Side-chain changes in a minibinder against a cohesin domain-containing protein

The target is a cohesin domain-containing protein from a Dehalococcoidia bacterium, and the sequence used may represent a single domain of it. The site consists mainly of β-strands and their connecting loops, with a mixture of hydrophobic and polar side chains.

Target sequence: MEVKIHVNPNTQIVAGIQTFIDFDPAKITVSSVKNALDSPIGLELQSVADNNSGSLIFAVGTLGEPATQPFDMAVMNF

Starting binder, 89 residues: QKLKLKVVLNGGGIGLTILFTYPSSDLIEAIKVVKAYQEFEKENAEEAKEAYKTPEGYRKFRDKVIEELEKEFGIEEDDDFEVEIEINN

The predicted pose of the binder on its target:
Amino acid sequence: MEVKIHVNPNTQIVAGIQTFIDFDPAKITVSSVKNALDSPIGLELQSVADNNSGSLIFAVGTLGEPATQPFDMAVMNF
Amino acid sequence: QKLKLKVVLNGGGIGLTILFTYPSSDLIEAIKVVKAYQEFEKENAEEAKEAYKTPEGYRKFRDKVIEELEKEFGIEEDDDFEVEIEINN
């Protein structure tokens, strides 16, 4: 199962984003998390997954221009 | 500066919930927030280890740490930022 995270900054200017994700480890397990292909926010700052607690922490940032338009942030496989 | 967002999947209860915390336009501040979470885990390693044994323990520990980070960095609610998820089976 593939889950993609899509972000709309609306009036925000996004140079970094940190995501905290809960999942039910009795139902699903995470196998991979990566920055989405062609994301304008492409520097991985944190990636921690724990299938025992059903926790996933994923954070990205940019050294370039901040995002002001919609973008894909992450692709997760469960 | 920016709000945590919670997203609940409407897909037959697969139990996926997404929360966000983000700084606005400053990468350095974003890095500081990430490192502060990691330092809190390191400084409270035994509490973290116990918390990560269960989903409930993790959520309580995470919320405690996030609350402290929001105070430290002045992170506030923002209803304007939107997140969507796409699920492909």

In the starting design, binder strand 3 pairs with the target between E2 and N8, and binder strand 2 runs along the target between A15 and D22. Binder helix 1 covers target L45 and its neighbours, while helix 3 lies over target F20, D22 and S53. All structures here are predictions, and every outcome is computed from the modelled interface rather than measured. Each mutant is made from the running best and compared with it, and changes always refer to binder residues.

1. A30F leaves predicted affinity about the same. In helix 1, the alanine touches target G16, and the phenylalanine extends this contact to target I17, Q18 and L45. Elsewhere, binder L16 and I18 lose their contacts with target V3 and I5, respectively. There appears to be room for a ring here, but the added packing brings no net gain, and the starting design remains the running best.

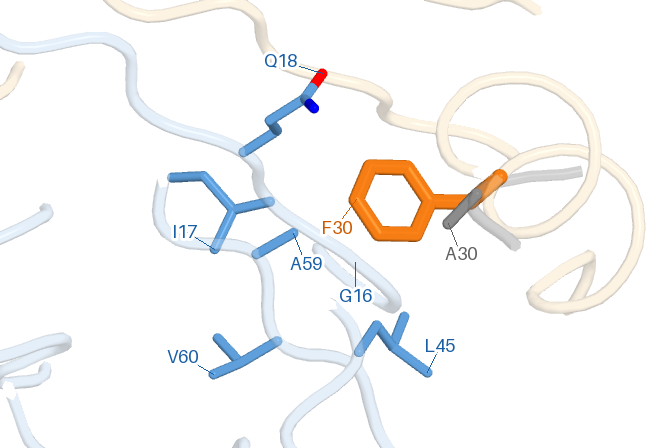
Binder A30F beside target G16, I17, Q18 and L45, with the old side chain in gray, the new one in orange and target residues in blue. Dashes in these pictures mark polar contacts in a single prediction; the description keeps to bonds found in a majority of the models.

2. D80E+N88Q lowers predicted affinity. Binder D80, in the loop before strand 3, hydrogen-bonds to target N10 and T11, whereas the longer glutamate only rests against N10. Binder Q88 keeps the backbone bond to target E2 and adds packing with E2 and K4. The extra methylene at position 80 may carry the carboxylate past its partners, although the two changes are not tested separately. Neither is kept.

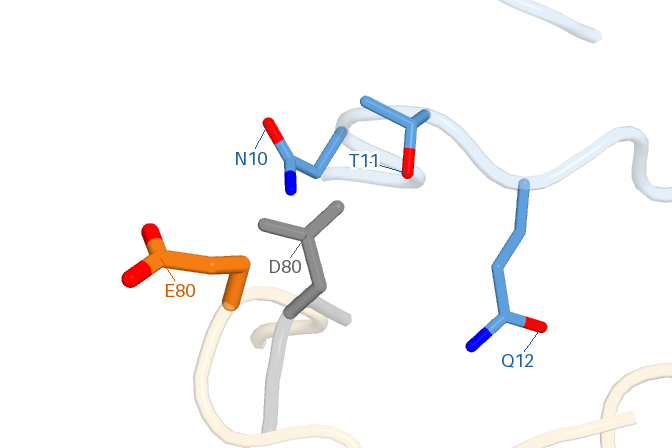
Binder D80E near target N10, T11 and Q12.

3. With I87L, predicted affinity is lower. The isoleucine, near the end of strand 3, lies against target M1; the leucine loses that contact and only grazes target E2 and V3. Binder R59 also loses its packing with target D22. Because the two side chains are isomers, shape is a likelier cause than hydrophobicity, and β-branched isoleucine generally suits strands better. The change is discarded.

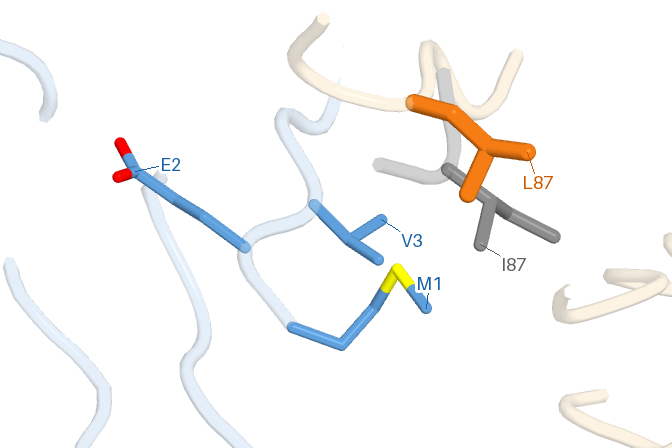
Binder I87L alongside target M1, E2 and V3.

4. N88K has no appreciable effect on predicted affinity. Both residues make the same backbone hydrogen bond to target E2, and the lysine forms no salt bridge with that glutamate. This end of strand 3 seems to contribute mainly through its main chain. The running best is unchanged.

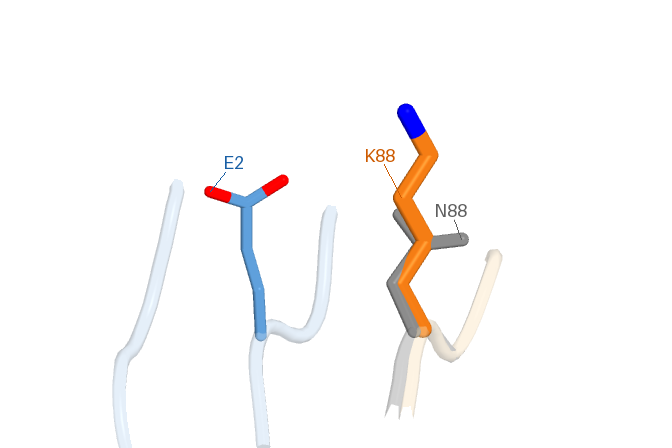
Binder N88K next to target E2.

5. Predicted affinity is lower for I18Y+D26V. Binder I18, in strand 2, nestles against target I5 and I21, while the tyrosine loses both and merely brushes target F20. Loop position 26 stays at the margin of target A15 with either side chain. The contacts suggest that a large ring with a hydroxyl fits poorly among these aliphatic residues, though an effect of D26V cannot be excluded. Both changes are dropped.

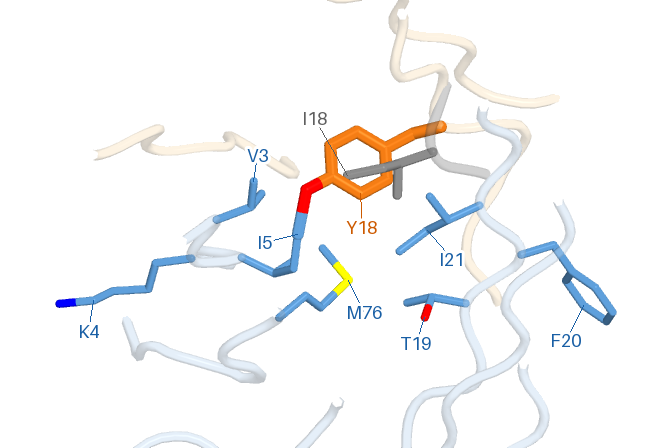
Binder I18Y with target residues including I5, F20 and I21.

6. F20E+T21V gives lower predicted affinity. Binder F20, in strand 2, contacts target I5, I17 and T19; the glutamate instead lies against target F20 and bonds to its backbone. At binder position 21, a backbone bond to target Q18 gives way to valine packing with target I17 and T19. A charge on this largely nonpolar surface is probably costly, but the altered strand pairing may also matter. The pair is not retained.

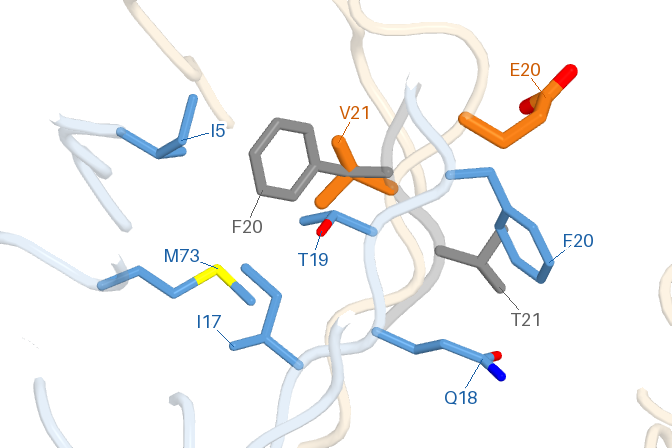
Binder F20E+T21V near target I5, I17, Q18, T19 and F20.

7. For L16M+E84P, predicted affinity is much lower. Binder L16, in the loop before strand 2, sits against target V3 and F78, and the methionine gives up both for marginal contact with target I21 and D22. Binder P84 retains backbone bonding to target H6, but proline has no amide hydrogen and tends to distort a strand. Binder I14 and G15 also lose their hold on target M1 and D24. Lost hydrophobic packing and a strained strand 3 are both plausible causes, and neither change is carried forward.

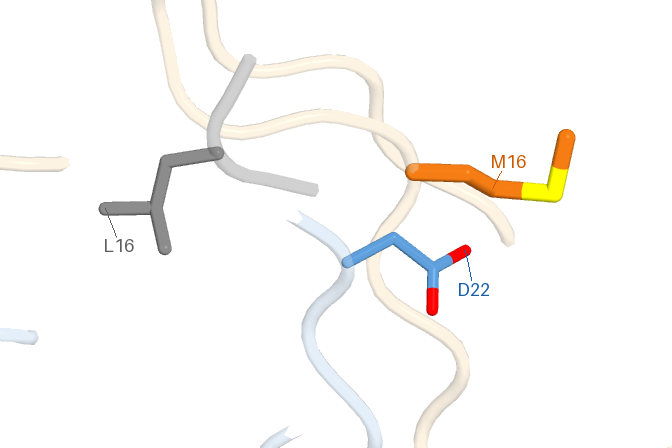
Binder L16M near target D22, with the old binder laid onto the new pose.

8. L19V yields essentially the same predicted affinity. The valine preserves the strand 2 backbone bond to target F20 and adds a contact with target D22. Binder F20 and T21 gain hydrogen bonds to target T19, while binder F81 loses contact with target V7 and I17. These shifts may offset one another, and the starting design is still the running best.

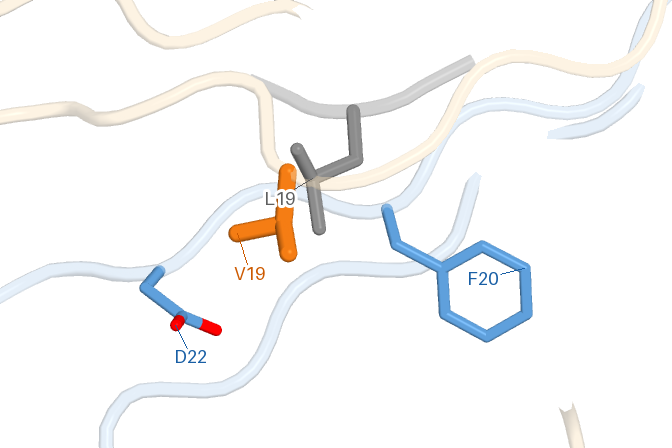
Binder L19V beside target F20 and D22.

9. S24P+Y52N results in much lower predicted affinity. At the end of strand 2, the proline keeps the serine's backbone bond to target A15 and adds bonding and packing with target G16. Binder position 52, in helix 2, only skims the target around D50 and S53, before and after. Apart from a lost bond between binder G15 and target D24, the contacts offer little explanation. Backbone strain from proline or loss of the tyrosine's support within the binder may be involved, and both changes are set aside.

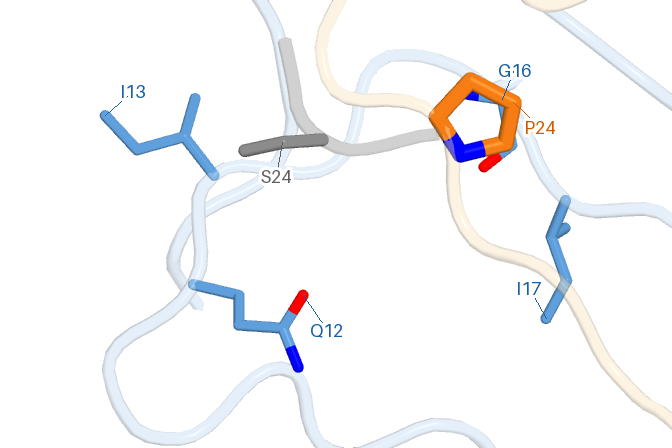
Binder S24P with target Q12, I13, G16 and I17.

10. K53Q+D78A reduces predicted affinity. Binder K53, in helix 2, makes only a faint contact with target N52, and the glutamine has no stable partner. Binder D78 hydrogen-bonds to target Q12, which alanine's methyl group cannot do. Binder S25 and D80 also lose their links to target I13 and the T11 backbone. A looser hold on this target loop is a reasonable, though not isolated, explanation. Neither change is adopted.

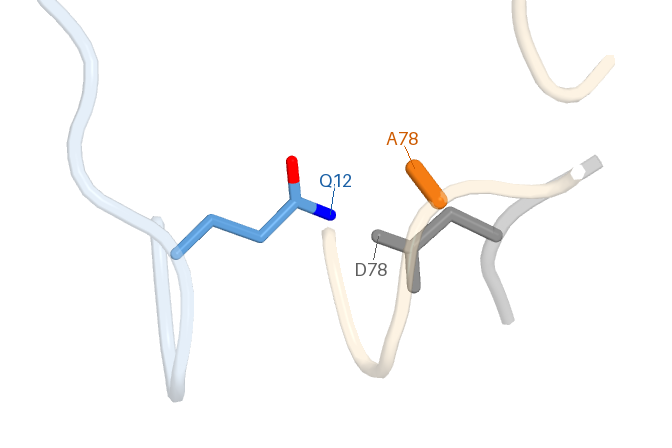
Binder D78A next to target Q12.

11. With P23I, predicted affinity is higher. The proline in strand 2 scarcely reaches target G16, whereas the isoleucine fits against target Q12, V14 and I17. Binder F20 and T21 gain hydrogen bonds to target T19, although binder D80 loses bonds involving the backbone at target N10 and T11. Isoleucine probably helps both by covering a hydrophobic patch and by replacing proline with a residue that favors strands. This mutant becomes the running best.

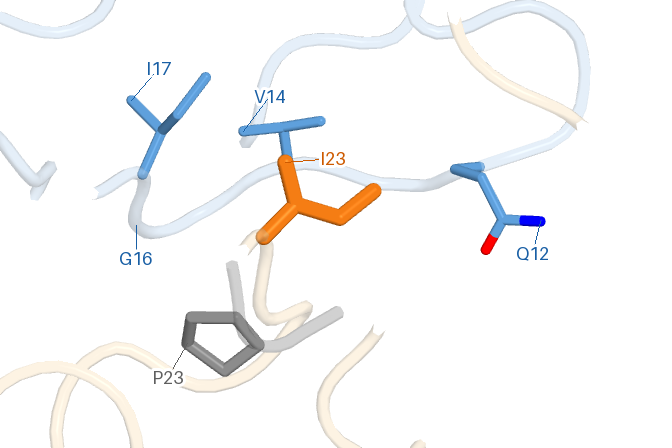
Binder P23I against target Q12, V14, G16 and I17.

12. L27Y+E86R has lower predicted affinity than the new running best. In helix 1, the tyrosine keeps the leucine's contacts with target L45, G61 and L63 and adds L43 and T62. In strand 3, the arginine keeps the backbone bond to target K4 and the packing with H6, and removes a negative charge close to target D72. Both look favorable locally, so these contacts do not explain the result. The cost may lie elsewhere, since binder A30 loses contact with target G16 and binder G15 and F20 lose hydrogen bonds. The pair is not kept.

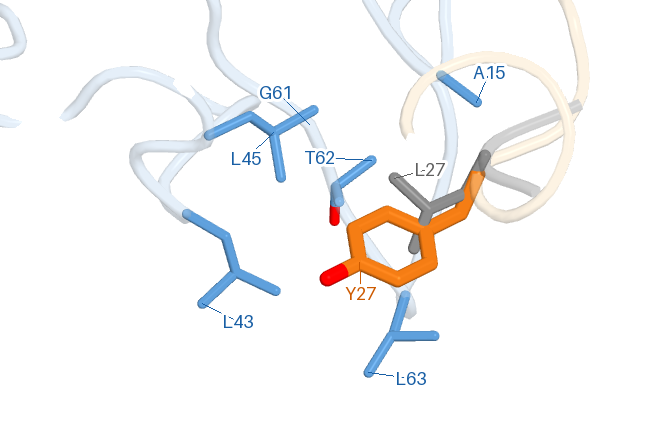
Binder L27Y among target L43, L45, G61, T62 and L63.

13. L19R+F20Y raises predicted affinity. Both strand 2 positions keep their backbone bonds to target F20, and binder Y20 packs with that residue as the phenylalanine does in the running best. Packing between position 19 and target D22 is lost, as is a bond from position 20 to target T19. Elsewhere, binder L16 gains contact with target F23, and binder N88 with target E2 and K4. Arginine may complement the charge of target D22, but it forms no salt bridge here, and the gain cannot be assigned to either change. Both join P23I in the running best.

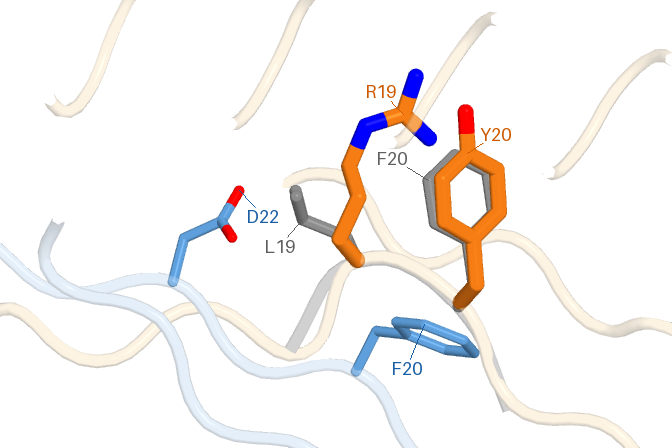
Binder L19R+F20Y beside target F20 and D22.

14. Predicted affinity falls with F81S. The phenylalanine, in the loop before strand 3, lies against target P9 and Q12, and the serine retains only P9. Binder D80 regains its bonds to target N10 and the T11 backbone, but these do not compensate. A small polar side chain probably leaves too much of this loop uncovered, and F81 stays.

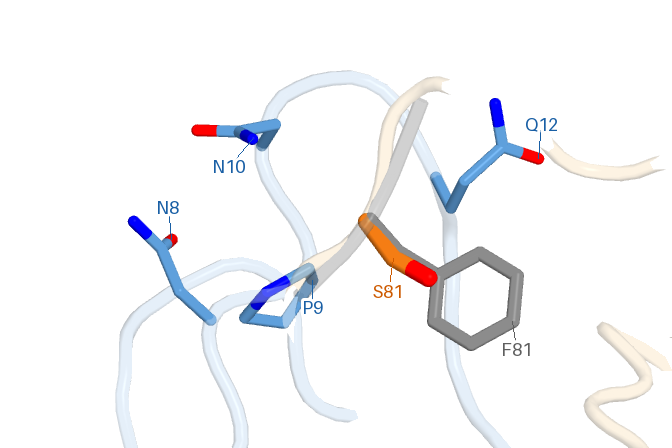
Binder F81S near target N8, P9, N10 and Q12.

15. T54A+R62P makes predicted affinity much lower. Binder R62, in helix 3, lies across target F20 and forms a salt bridge with target D22; the proline makes no lasting contact. Loop residue T54 of the binder is only at the fringe of target S53, and alanine loses even that. Binder R19 picks up a salt bridge to target D22 without rescuing the mutant. Proline may also distort helix 3, consistent with binder P55 losing contact with target P25. Both changes are discarded.

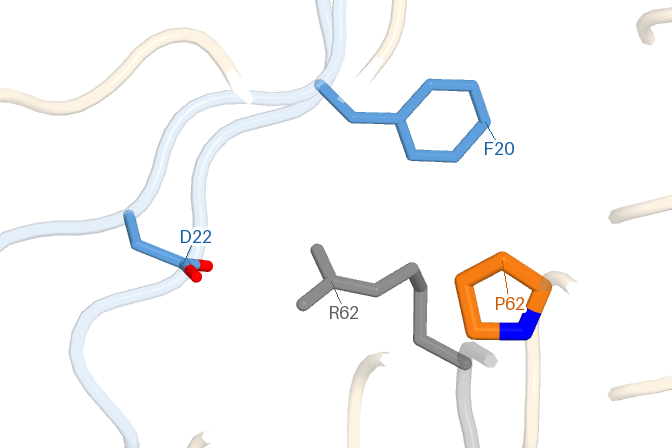
Binder R62P near target F20 and D22.

16. T17S+R62T leads to lower predicted affinity. In strand 2, the serine keeps the backbone bond to target D22 and adds a further hydrogen bond to it. The short, neutral threonine at position 62 loses the salt bridge to target D22 and hardly reaches target F20. Together with mutant 15, this suggests that the arginine's length and charge matter, although position 62 is never changed alone. The running best stands.

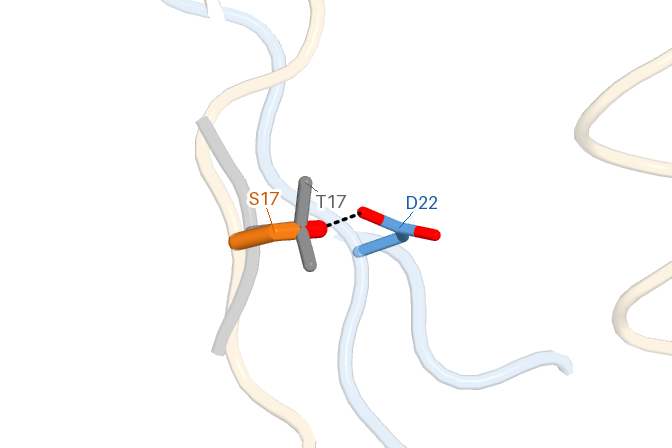
Binder T17S next to target D22.

The best design overall is mutant 13, which carries L19R+F20Y+P23I. Its predicted affinity is higher than that of the starting design, and its interface is modelled with confidence.

Final binder: QKLKLKVVLNGGGIGLTIRYTYISSDLIEAIKVVKAYQEFEKENAEEAKEAYKTPEGYRKFRDKVIEELEKEFGIEEDDDFEVEIEINN

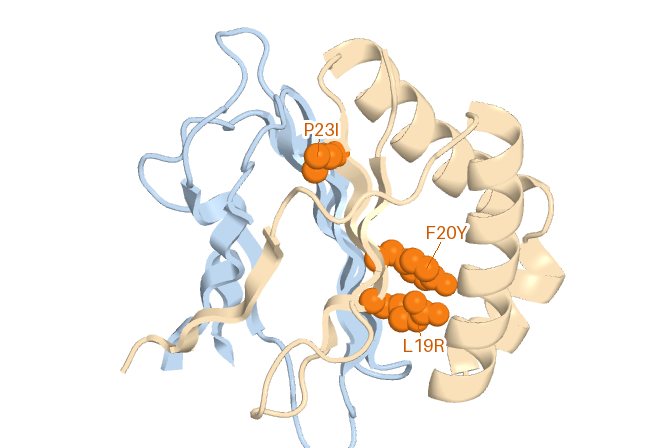
The final complex, with the target in pale blue, the binder in pale orange and the side chains that differ from the start as orange spheres.

For this target, the predictions favor a binder that pairs along both stretches of backbone: strand 3 with target E2, K4, H6 and N8, and strand 2 with the target from A15 to D22. The clearest side-chain preference is isoleucine rather than proline at binder position 23, against target V14 and I17. A bulky hydrophobic residue is also favored at position 81, over target P9 and Q12, as is isoleucine over leucine at 87. Binder R19 and Y20 are favored as a pair beside target F20.

Evidence from paired changes, which is less certain, supports aliphatic residues at binder positions 16 and 18, facing target F78 and I21. It also supports aspartates at 78 and 80, by the target loop from N10 to Q12, and arginine at 62, spanning target F20 and D22. Binder L27, I31 and V34 cover target L45 in the final model, and larger aromatic residues in this helix, at 27 or 30, show no predicted benefit. Positions 19 and 88 bind largely through the backbone and tolerate the substitutions V and K, respectively.

The predictions argue against shrinking F81 and, more tentatively, against an acidic residue at position 20. They most strongly disfavor the mutants that introduce proline into a strand or helix, at 24, 62 or 84, although each also carries a second change.